The surface this binder covers is almost entirely helical: a stretch of leucine, isoleucine and aromatic side chains, flanked by many lysines and arginines and a few acidic residues. It belongs to the sensor of an ECF-type sigma factor from Flavobacteriaceae, and the sequence shown may be one domain of that protein.

Target sequence: MNRLKYIIIVLLLFVSAQFYAQKPHDYDKIKSLKIAFLTERLNLSSKEAQAFWPIYNEYENNRGKLREKEHTQVYPKVKEPEKLSEKEASAVVELFLEFEQKEEDIRKDFIKKAAGVITAKKTLLLLRSEEEFKRQLIRKYHQKRGESNKNRP

Starting minibinder, 86 residues: MSILEKELDKSTTAELLKGMVAYNAYQYNPFGAGDSDDPLSYSNVFAYAKDYLKNADDEDRKAIEESGLLELLRSVFGDDYDELFQ

This is the structural model for those sequences.
Amino acid sequence: MNRLKYIIIVLLLFVSAQFYAQKPHDYDKIKSLKIAFLTERLNLSSKEAQAFWPIYNEYENNRGKLREKEHTQVYPKVKEPEKLSEKEASAVVELFLEFEQKEEDIRKDFIKKAAGVITAKKTLLLLRSEEEFKRQLIRKYHQKRGESNKNRP
Amino acid sequence: MSILEKELDKSTTAELLKGMVAYNAYQYNPFGAGDSDDPLSYSNVFAYAKDYLKNADDEDRKAIEESGLLELLRSVFGDDYDELFQ
Repeated sequence: MNRLKYIIIVLLLFVSAQFYAQKPHDYDKIKSLKIAFLTERLNLSSKEAQAFWPIYNEYENNRGKLREKEHTQVYPKVKEPEKLSEKEASAVVELFLEFEQKEEDIRKDFIKKAAGVITAKKTLLLLRSEEEFKRQLIRKYHQKRGESNKNRP
Repeated sequence: MSILEKELDKSTTAELLKGMVAYNAYQYNPFGAGDSDDPLSYSNVFAYAKDYLKNADDEDRKAIEESGLLELLRSVFGDDYDELFQ
């Protein structure tokens, strides 16, 4: 009992240290703030947070990989479609549809997994809270840009 | 002031922009699903980055260097990266 309790405590400390011992890149800082904001907004228990955040991170990672492939394989061609032969354009249309289907599948899988570990109500609150975080981030950026412009001589 | 607002107040403009660009990295739609409907669309975050870099003073340039913003911009914008400096 005590040994298992200490092992669990060490694992929680290690997981927390991984979040805070990040690269010096400020993306990791803003992501950490989002994680903290959502954890508090969703009122996640420790058990819920342990199950949910790996699922959330996997979803974001899968989205990022898919986006990178789409950006390299589809975007350049749909940017200037007049330069494509009909055969090339047809292949690009099929590739675009494939990416659309994969993105939908990834999003559906995430929503189902999230609802299974934090409840459907908290999953809906997650969607609203993500929009709220985005708005606060954008508002603060524009506030700082506006303050800088007003203070210039 | 909320806890989030206080923590965002501590962030530099470069750090906030980096977060906005990173946010786009997971929500990009190459067919521009409503640029006016998504303030963090690819074209909007590109415009924000270009405007910030163009008007950067010495304090901004230091924050940009320390944040690693340019590394993220190169990763996200790829072939469009050089246009940020035109």

All structures and binding effects here are computed predictions, not experimental measurements. Each round mutates the binder and compares it with the parent sequence, meaning the best design up to that point.

Round 1. What happens when p.Tyr28Gly removes an aromatic side chain from a binder loop?

Result: The variant is predicted to bind better and becomes the parent sequence. The tyrosine only grazes target Arg63, whereas glycine forms a backbone hydrogen bond to it. The binder also shifts, bringing its Lys18 into a salt bridge with target Asp26 and giving up some contacts elsewhere. Glycine's backbone freedom may permit this new seating.

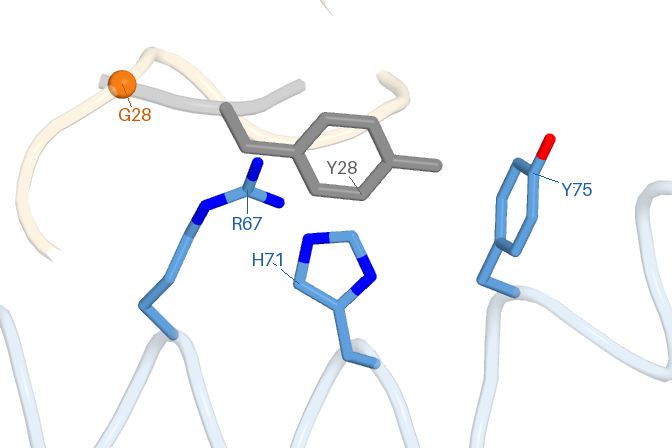
The p.Tyr28Gly site, with the old residue in gray, the new one in orange and target Arg67, His71 and Tyr75 in blue. These views use one predicted model apiece and draw its polar contacts as dashes; the discussion ignores those that don't recur across predictions.

Round 2. How does p.Asp9Glu/p.Ala33Ile fare, lengthening an acid in helix 1 and enlarging a loop residue?

Result: Predicted binding is about the same, so the parent sequence stays. Glu9 keeps the salt bridge to target Lys140 and the backbone hydrogen bond to Lys144, but approaches the like charge of target Glu147. Ala33 just brushes target Glu100, and isoleucine finds no lasting partner.

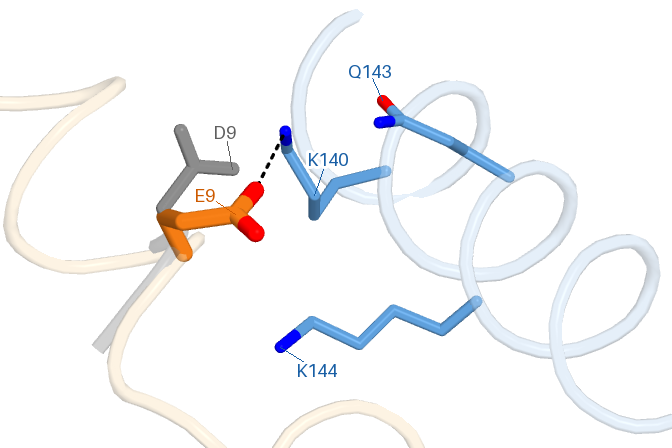
The p.Asp9Glu site with target Lys140, Gln143 and Lys144.

Round 3. What does p.Asp9Glu do on its own?

Result: Expected affinity hardly moves, and the mutation is set aside. Either acid makes the same bonds to target Lys140 and Lys144, probably because a flexible lysine can accommodate the extra methylene.

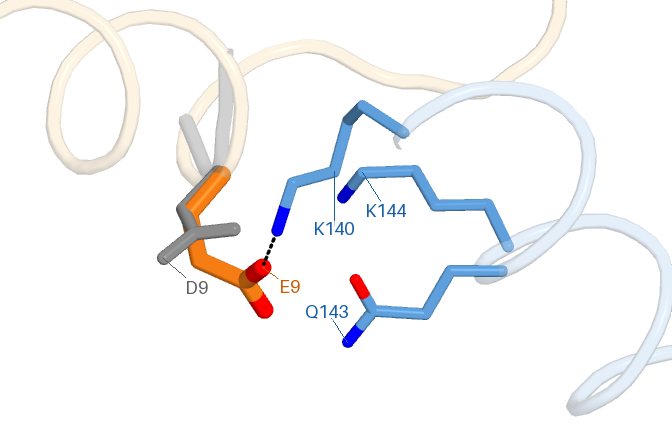
Target Lys140, Gln143 and Lys144 around p.Asp9Glu.

Round 4. What follows when p.Gly19Leu adds a hydrophobic side chain to helix 2?

Result: Predicted binding is essentially unchanged, and the parent sequence keeps glycine. Glycine scarcely reaches target Ile30, while leucine nestles among target Lys29, Ile30, Leu33 and Leu137. Binder Gln27, however, loses its packing against target Tyr27 and Glu60, which may offset the gain.

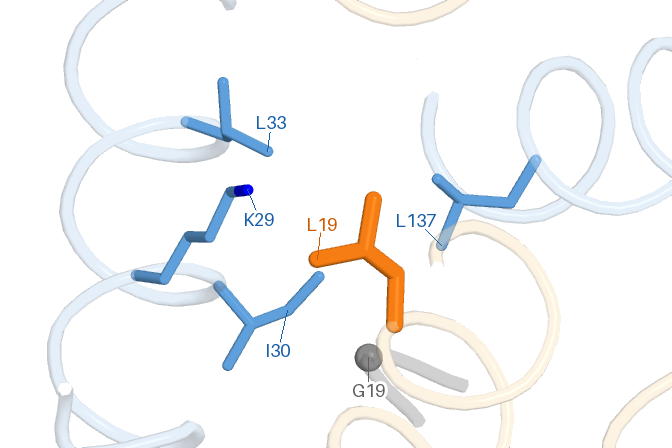
The p.Gly19Leu site with target Lys29, Ile30, Leu33 and Leu137.

Round 5. Does it matter if p.Asp57Asn neutralizes a loop charge?

Result: No real change in binding is predicted, so aspartate stays. It makes only glancing contact with target Arg152, as asparagine does with target Ser148, leaving little to gain or lose.

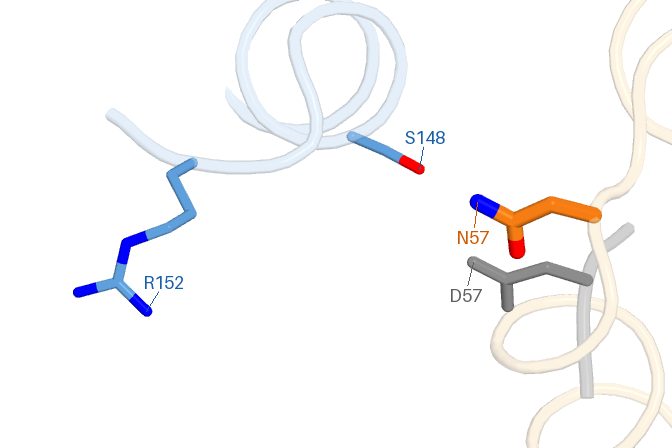
The p.Asp57Asn site with target Ser148 and Arg152.

Round 6. And if p.Asp57Lys reverses that charge?

Result: The variant is predicted to bind about equally well and is not kept. Lysine lies against target Arg152, but this brings two positive charges together, so packing and repulsion may cancel.

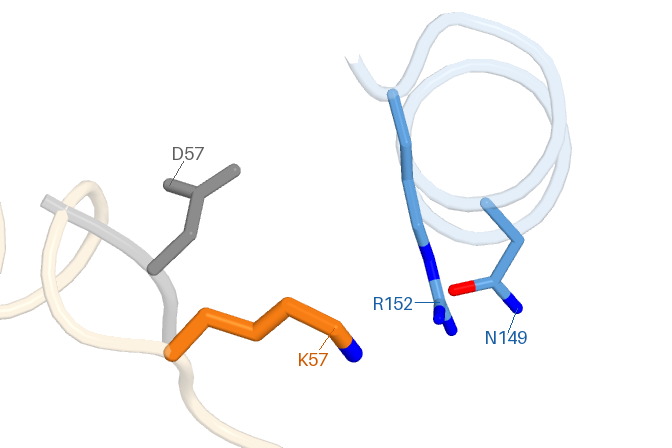
Target Asn149 and Arg152 beside p.Asp57Lys.

Round 7. What comes of lengthening an amide in helix 3 with p.Asn55Gln?

Result: Predicted binding holds level, and the parent sequence stands. A backbone hydrogen bond to target Arg152 gives way to a hydrogen bond with target Arg145, apparently an even trade.

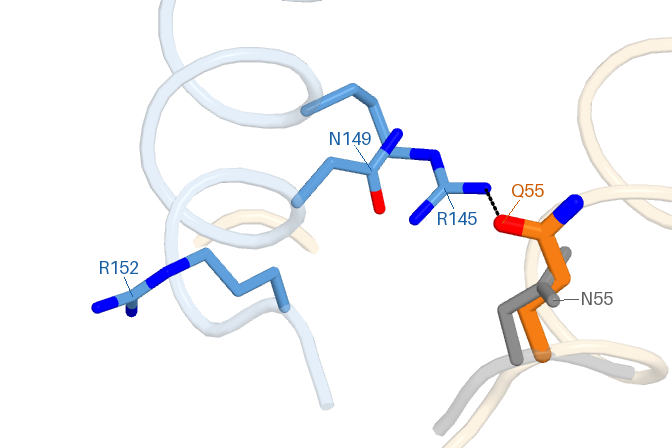
The p.Asn55Gln site with target Arg145, Asn149 and Arg152.

Round 8. How does the loop after helix 2 respond to an acid and a proline, p.Gln27Glu/p.Asn29Pro?

Result: Affinity is expected to stay similar, and neither mutation is carried forward. Glu27 gains a salt bridge to target Lys34 but sits near the negative charge of target Glu60, whose backbone the glutamine hydrogen-bonds. Pro29 replaces a marginal contact with target Arg63 by a backbone hydrogen bond to Arg67. Gains and costs plausibly balance on this patch of mixed charge.

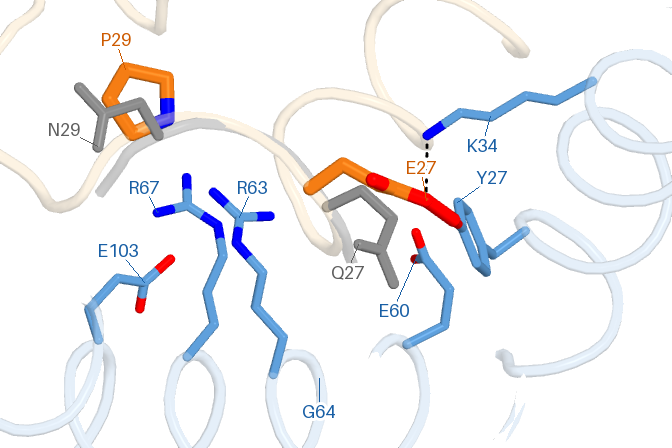
The p.Gln27Glu/p.Asn29Pro sites with target residues including Tyr27, Lys34, Glu60, Arg63 and Arg67.

Round 9. What is the effect of shortening a helix 1 acid with p.Glu5Asp?

Result: The mutation is predicted to leave binding much as it is, and glutamate remains. Both acids form a salt bridge with target Lys140, suggesting that their length matters little here.

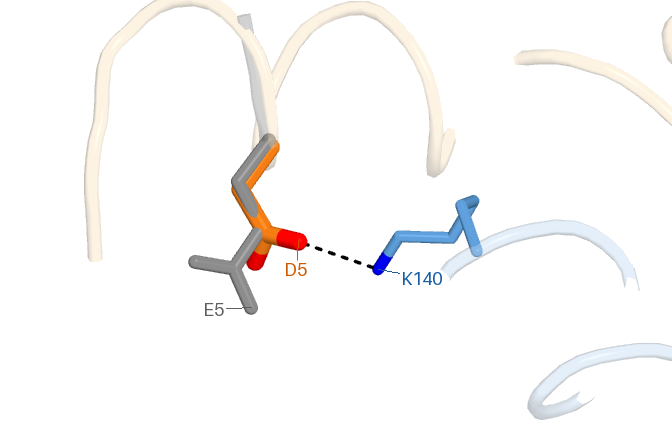
The p.Glu5Asp site with target Lys140.

Round 10. What happens when p.Met20Phe/p.Tyr48Phe places phenylalanines in helices 2 and 3?

Result: Predicted binding is far weaker, and the pair is dropped. Met20 rests on target Tyr141, and Phe20 reaches target Leu137 and Ile138 as well. Phe48 retains the tyrosine's contacts with target Tyr141 and His142. The binder shifts, however, and helix 2 loses contacts with target Asp26 and Tyr27. The rigid ring at position 20 or the missing hydroxyl at 48 could be responsible; this round cannot separate them.

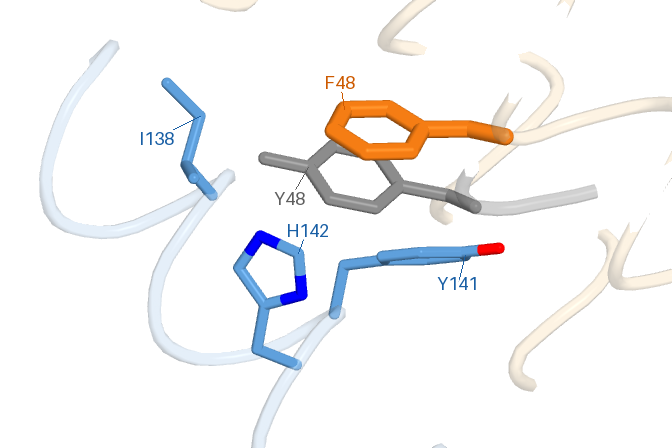
The p.Tyr48Phe site with target Ile138, Tyr141 and His142.

Round 11. What about a smaller, branched residue in helix 2, p.Met20Val?

Result: This is predicted to impair binding, so methionine stays. Valine touches target Leu137 and Ile138 instead of Tyr141. Methionine's flexible, unbranched chain may fit this spot in a way that neither replacement can, and valine is also less favorable in a helix.

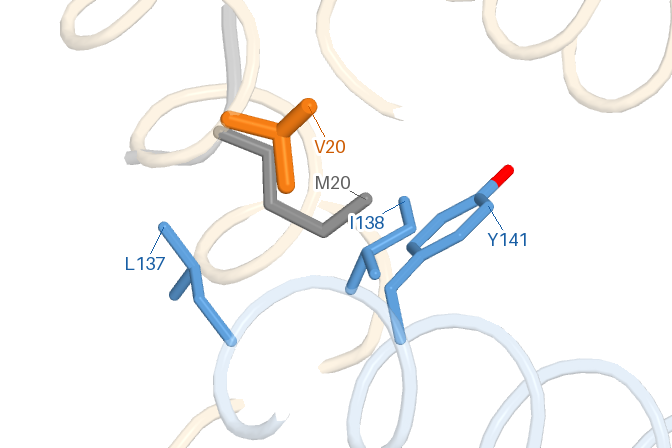
Target Leu137, Ile138 and Tyr141 around p.Met20Val.

Round 12. What does p.Ser11Glu do by adding a charge between helices 1 and 2?

Result: Predicted affinity is about the same, and serine is retained. Glutamate preserves the backbone hydrogen bond to target Lys144 and adds a salt bridge to target Lys29. The cost of taking both charges partly out of water may consume the benefit.

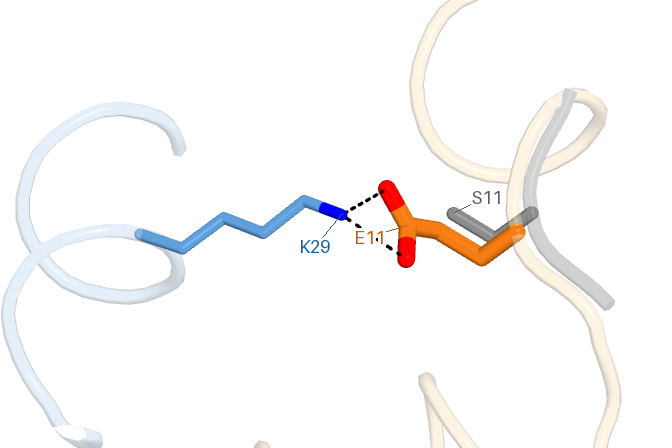
The p.Ser11Glu site with target Lys29.

Round 13. How does an aliphatic side chain compare with an aromatic one in helix 2, in p.Tyr26Leu?

Result: The mutation is expected to enhance affinity and joins the parent sequence. Tyrosine leans on target Tyr27, while leucine contacts both Tyr27 and Lys31. Nearby, binder Ala25 settles against target Tyr27, and binder Gln27 exchanges some packing for a hydrogen bond to target Lys34. Leucine seems to suit the surface formed by the target's ring and the hydrocarbon stem of Lys31.

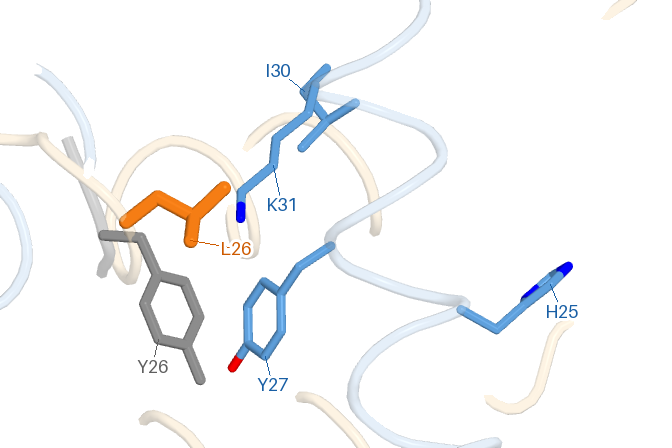
The p.Tyr26Leu site with target His25, Tyr27, Ile30 and Lys31.

Round 14. What does p.Gly19Leu/p.Ser75Glu do, pairing the helix 2 leucine with an acid in helix 5?

Result: Predicted binding is stronger, and both mutations enter the parent sequence. Leu19 again fills the space by target Lys29, Ile30, Leu33 and Leu137. Glu75 lies against target Tyr27 and hydrogen-bonds to it, where serine hardly reaches. Leu19 alone makes no clear difference in an earlier parent sequence, which hints at a role for Glu75, but the background has changed and the credit belongs to the pair.

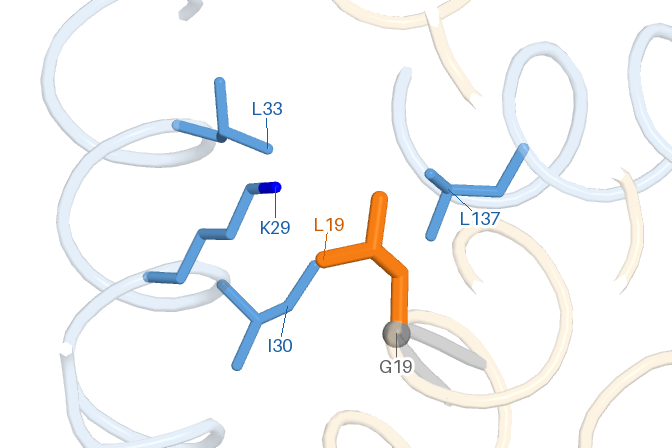
Target Lys29, Ile30, Leu33 and Leu137 around p.Gly19Leu.

Round 15. What if two polar loop residues become nonpolar, in p.Gln27Val/p.Asp37Pro?

Result: The variant is predicted to bind much like the parent sequence, which stays. Valine gives up glutamine's hydrogen bonds to target Lys34, Glu60 and Arg63 but keeps the backbone bond and packing with Arg63, so the lost bonds may be worth little. Binder position 37 has no persistent target contact in either form.

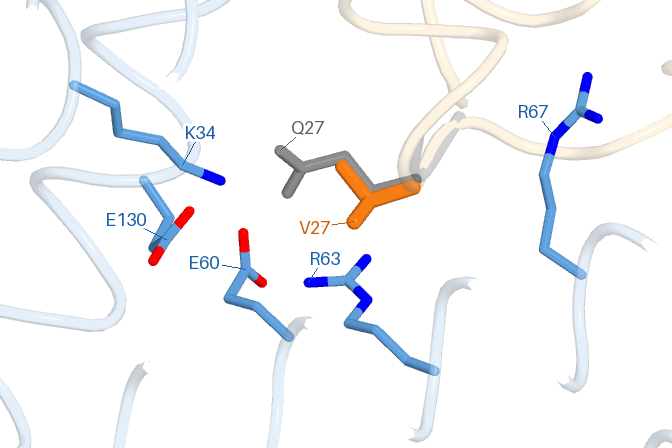
The p.Gln27Val site with target Lys34, Glu60, Arg63, Arg67 and Glu130.

Round 16. How does helix 2 take an aromatic ring through p.Leu17Tyr?

Result: The mutation is predicted to diminish binding sharply and is not kept. Both residues press against target Tyr141, but with tyrosine present, binder Tyr48 loses its backbone hydrogen bond to that residue. The larger ring may crowd the meeting of helices 2 and 3, though the contacts alone do not explain so large an effect.

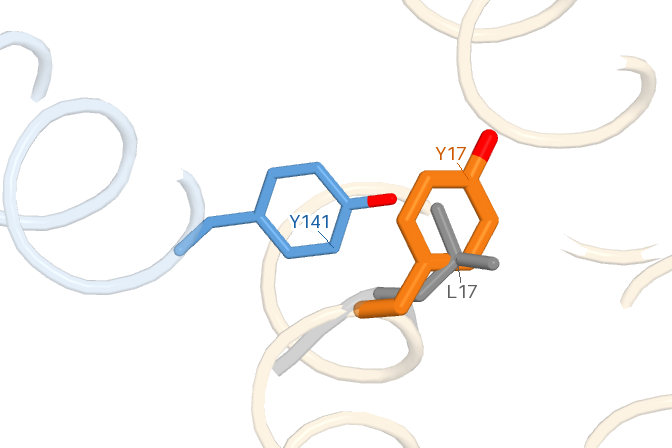
The p.Leu17Tyr site with target Tyr141.

Round 17. What follows from a charge reversal in helix 2, p.Lys18Asp?

Result: The variant is predicted to bind worse, so lysine remains. The salt bridge to target Asp26 disappears, and aspartate hydrogen-bonds to target His25 instead. That bond is probably a poor substitute for a complementary charge.

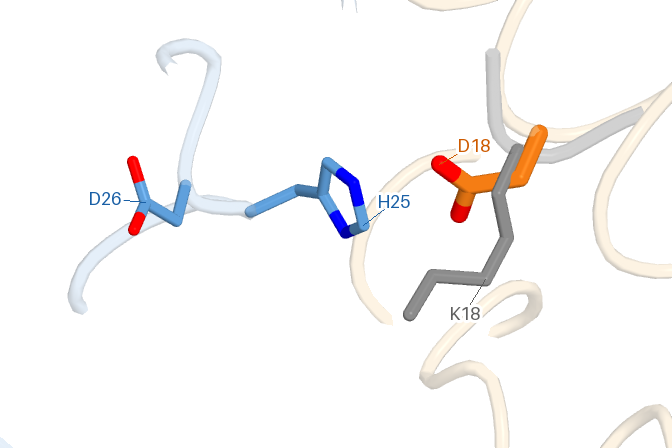
Target His25 and Asp26 beside p.Lys18Asp.

Round 18. What happens when p.Asp57Glu gives a loop acid more reach?

Result: Expected affinity is little changed, and the parent sequence stands. Glutamate turns a faint contact with target Arg152 into packing and a salt bridge. That arginine lies in a loop near the end of the target chain, and its likely mobility may explain why acid, amide and base all fare alike here.

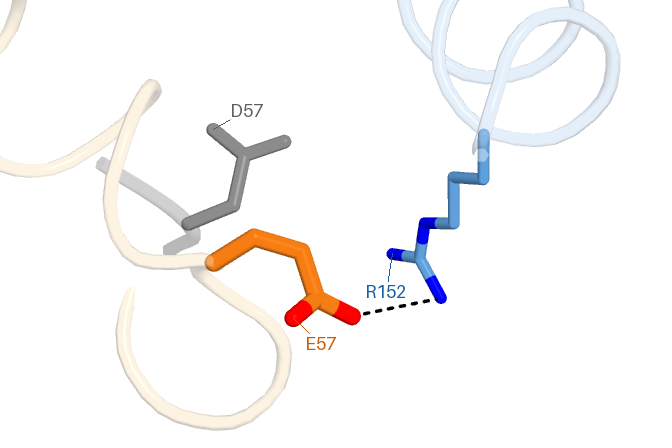
The p.Asp57Glu site with target Arg152.

Round 19. How does p.Leu26Phe fare, giving this helix 2 position a ring without a hydroxyl?

Result: It is expected to reduce affinity, and leucine stays. Phenylalanine keeps contact with target Tyr27 but loses Lys31, and binder Ala22 and Ala25 come away from target Tyr27. New hydrogen bonds from the adjoining loop apparently do not compensate. Since tyrosine also trails leucine, the ring itself is the likely obstacle.

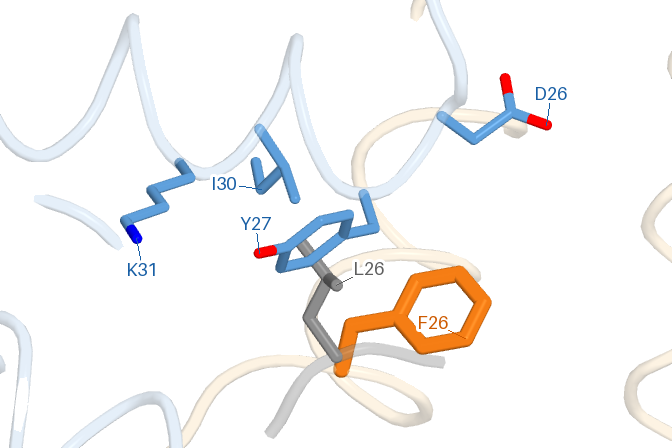
The p.Leu26Phe site with target Asp26, Tyr27, Ile30 and Lys31.

The best design overall is the parent sequence from round 14, carrying p.Gly19Leu/p.Tyr26Leu/p.Tyr28Gly/p.Ser75Glu. It is predicted to bind far better than the start, and its interface is modelled with confidence.

Final sequence: MSILEKELDKSTTAELLKLMVAYNALQGNPFGAGDSDDPLSYSNVFAYAKDYLKNADDEDRKAIEESGLLELLREVFGDDYDELFQ

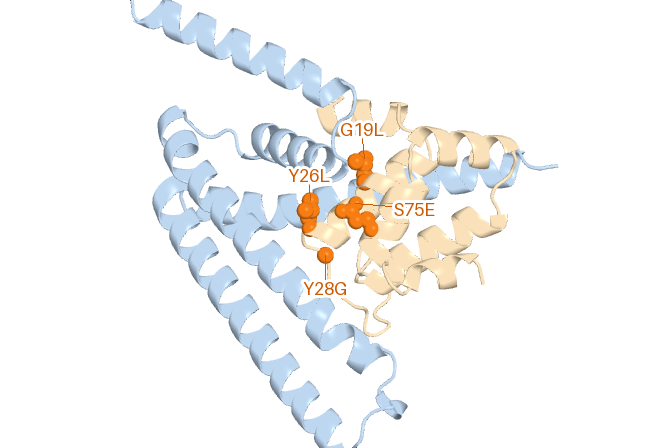
The whole final complex, with the target in pale blue, the binder in pale orange and side chains that differ from the start as orange spheres.

What, then, does this target want from a binder? The predictions favor an interface built around helix 2, with aliphatic or flexible hydrophobic side chains: binder Leu17 and Met20 against target Tyr141, and binder Leu26 against target Tyr27 and Lys31. They also favor a positive charge at binder position 18 opposite target Asp26, and glycine at 28, where the loop backbone bonds to a target arginine. Binder Leu19 and Glu75 are favored together, the first in the hydrophobic patch around target Ile30 and Leu33, the second at target Tyr27.

The predictions argue against aromatic rings at binder positions 17 and 26, aspartate at 18, valine at 20, and phenylalanines at 20 and 48 together. The polar swaps tried at positions 5, 9, 11, 55 and 57 leave predicted binding about level even when they add a salt bridge, so the target's many positive charges appear to offer less than a well-shaped fit along helix 2.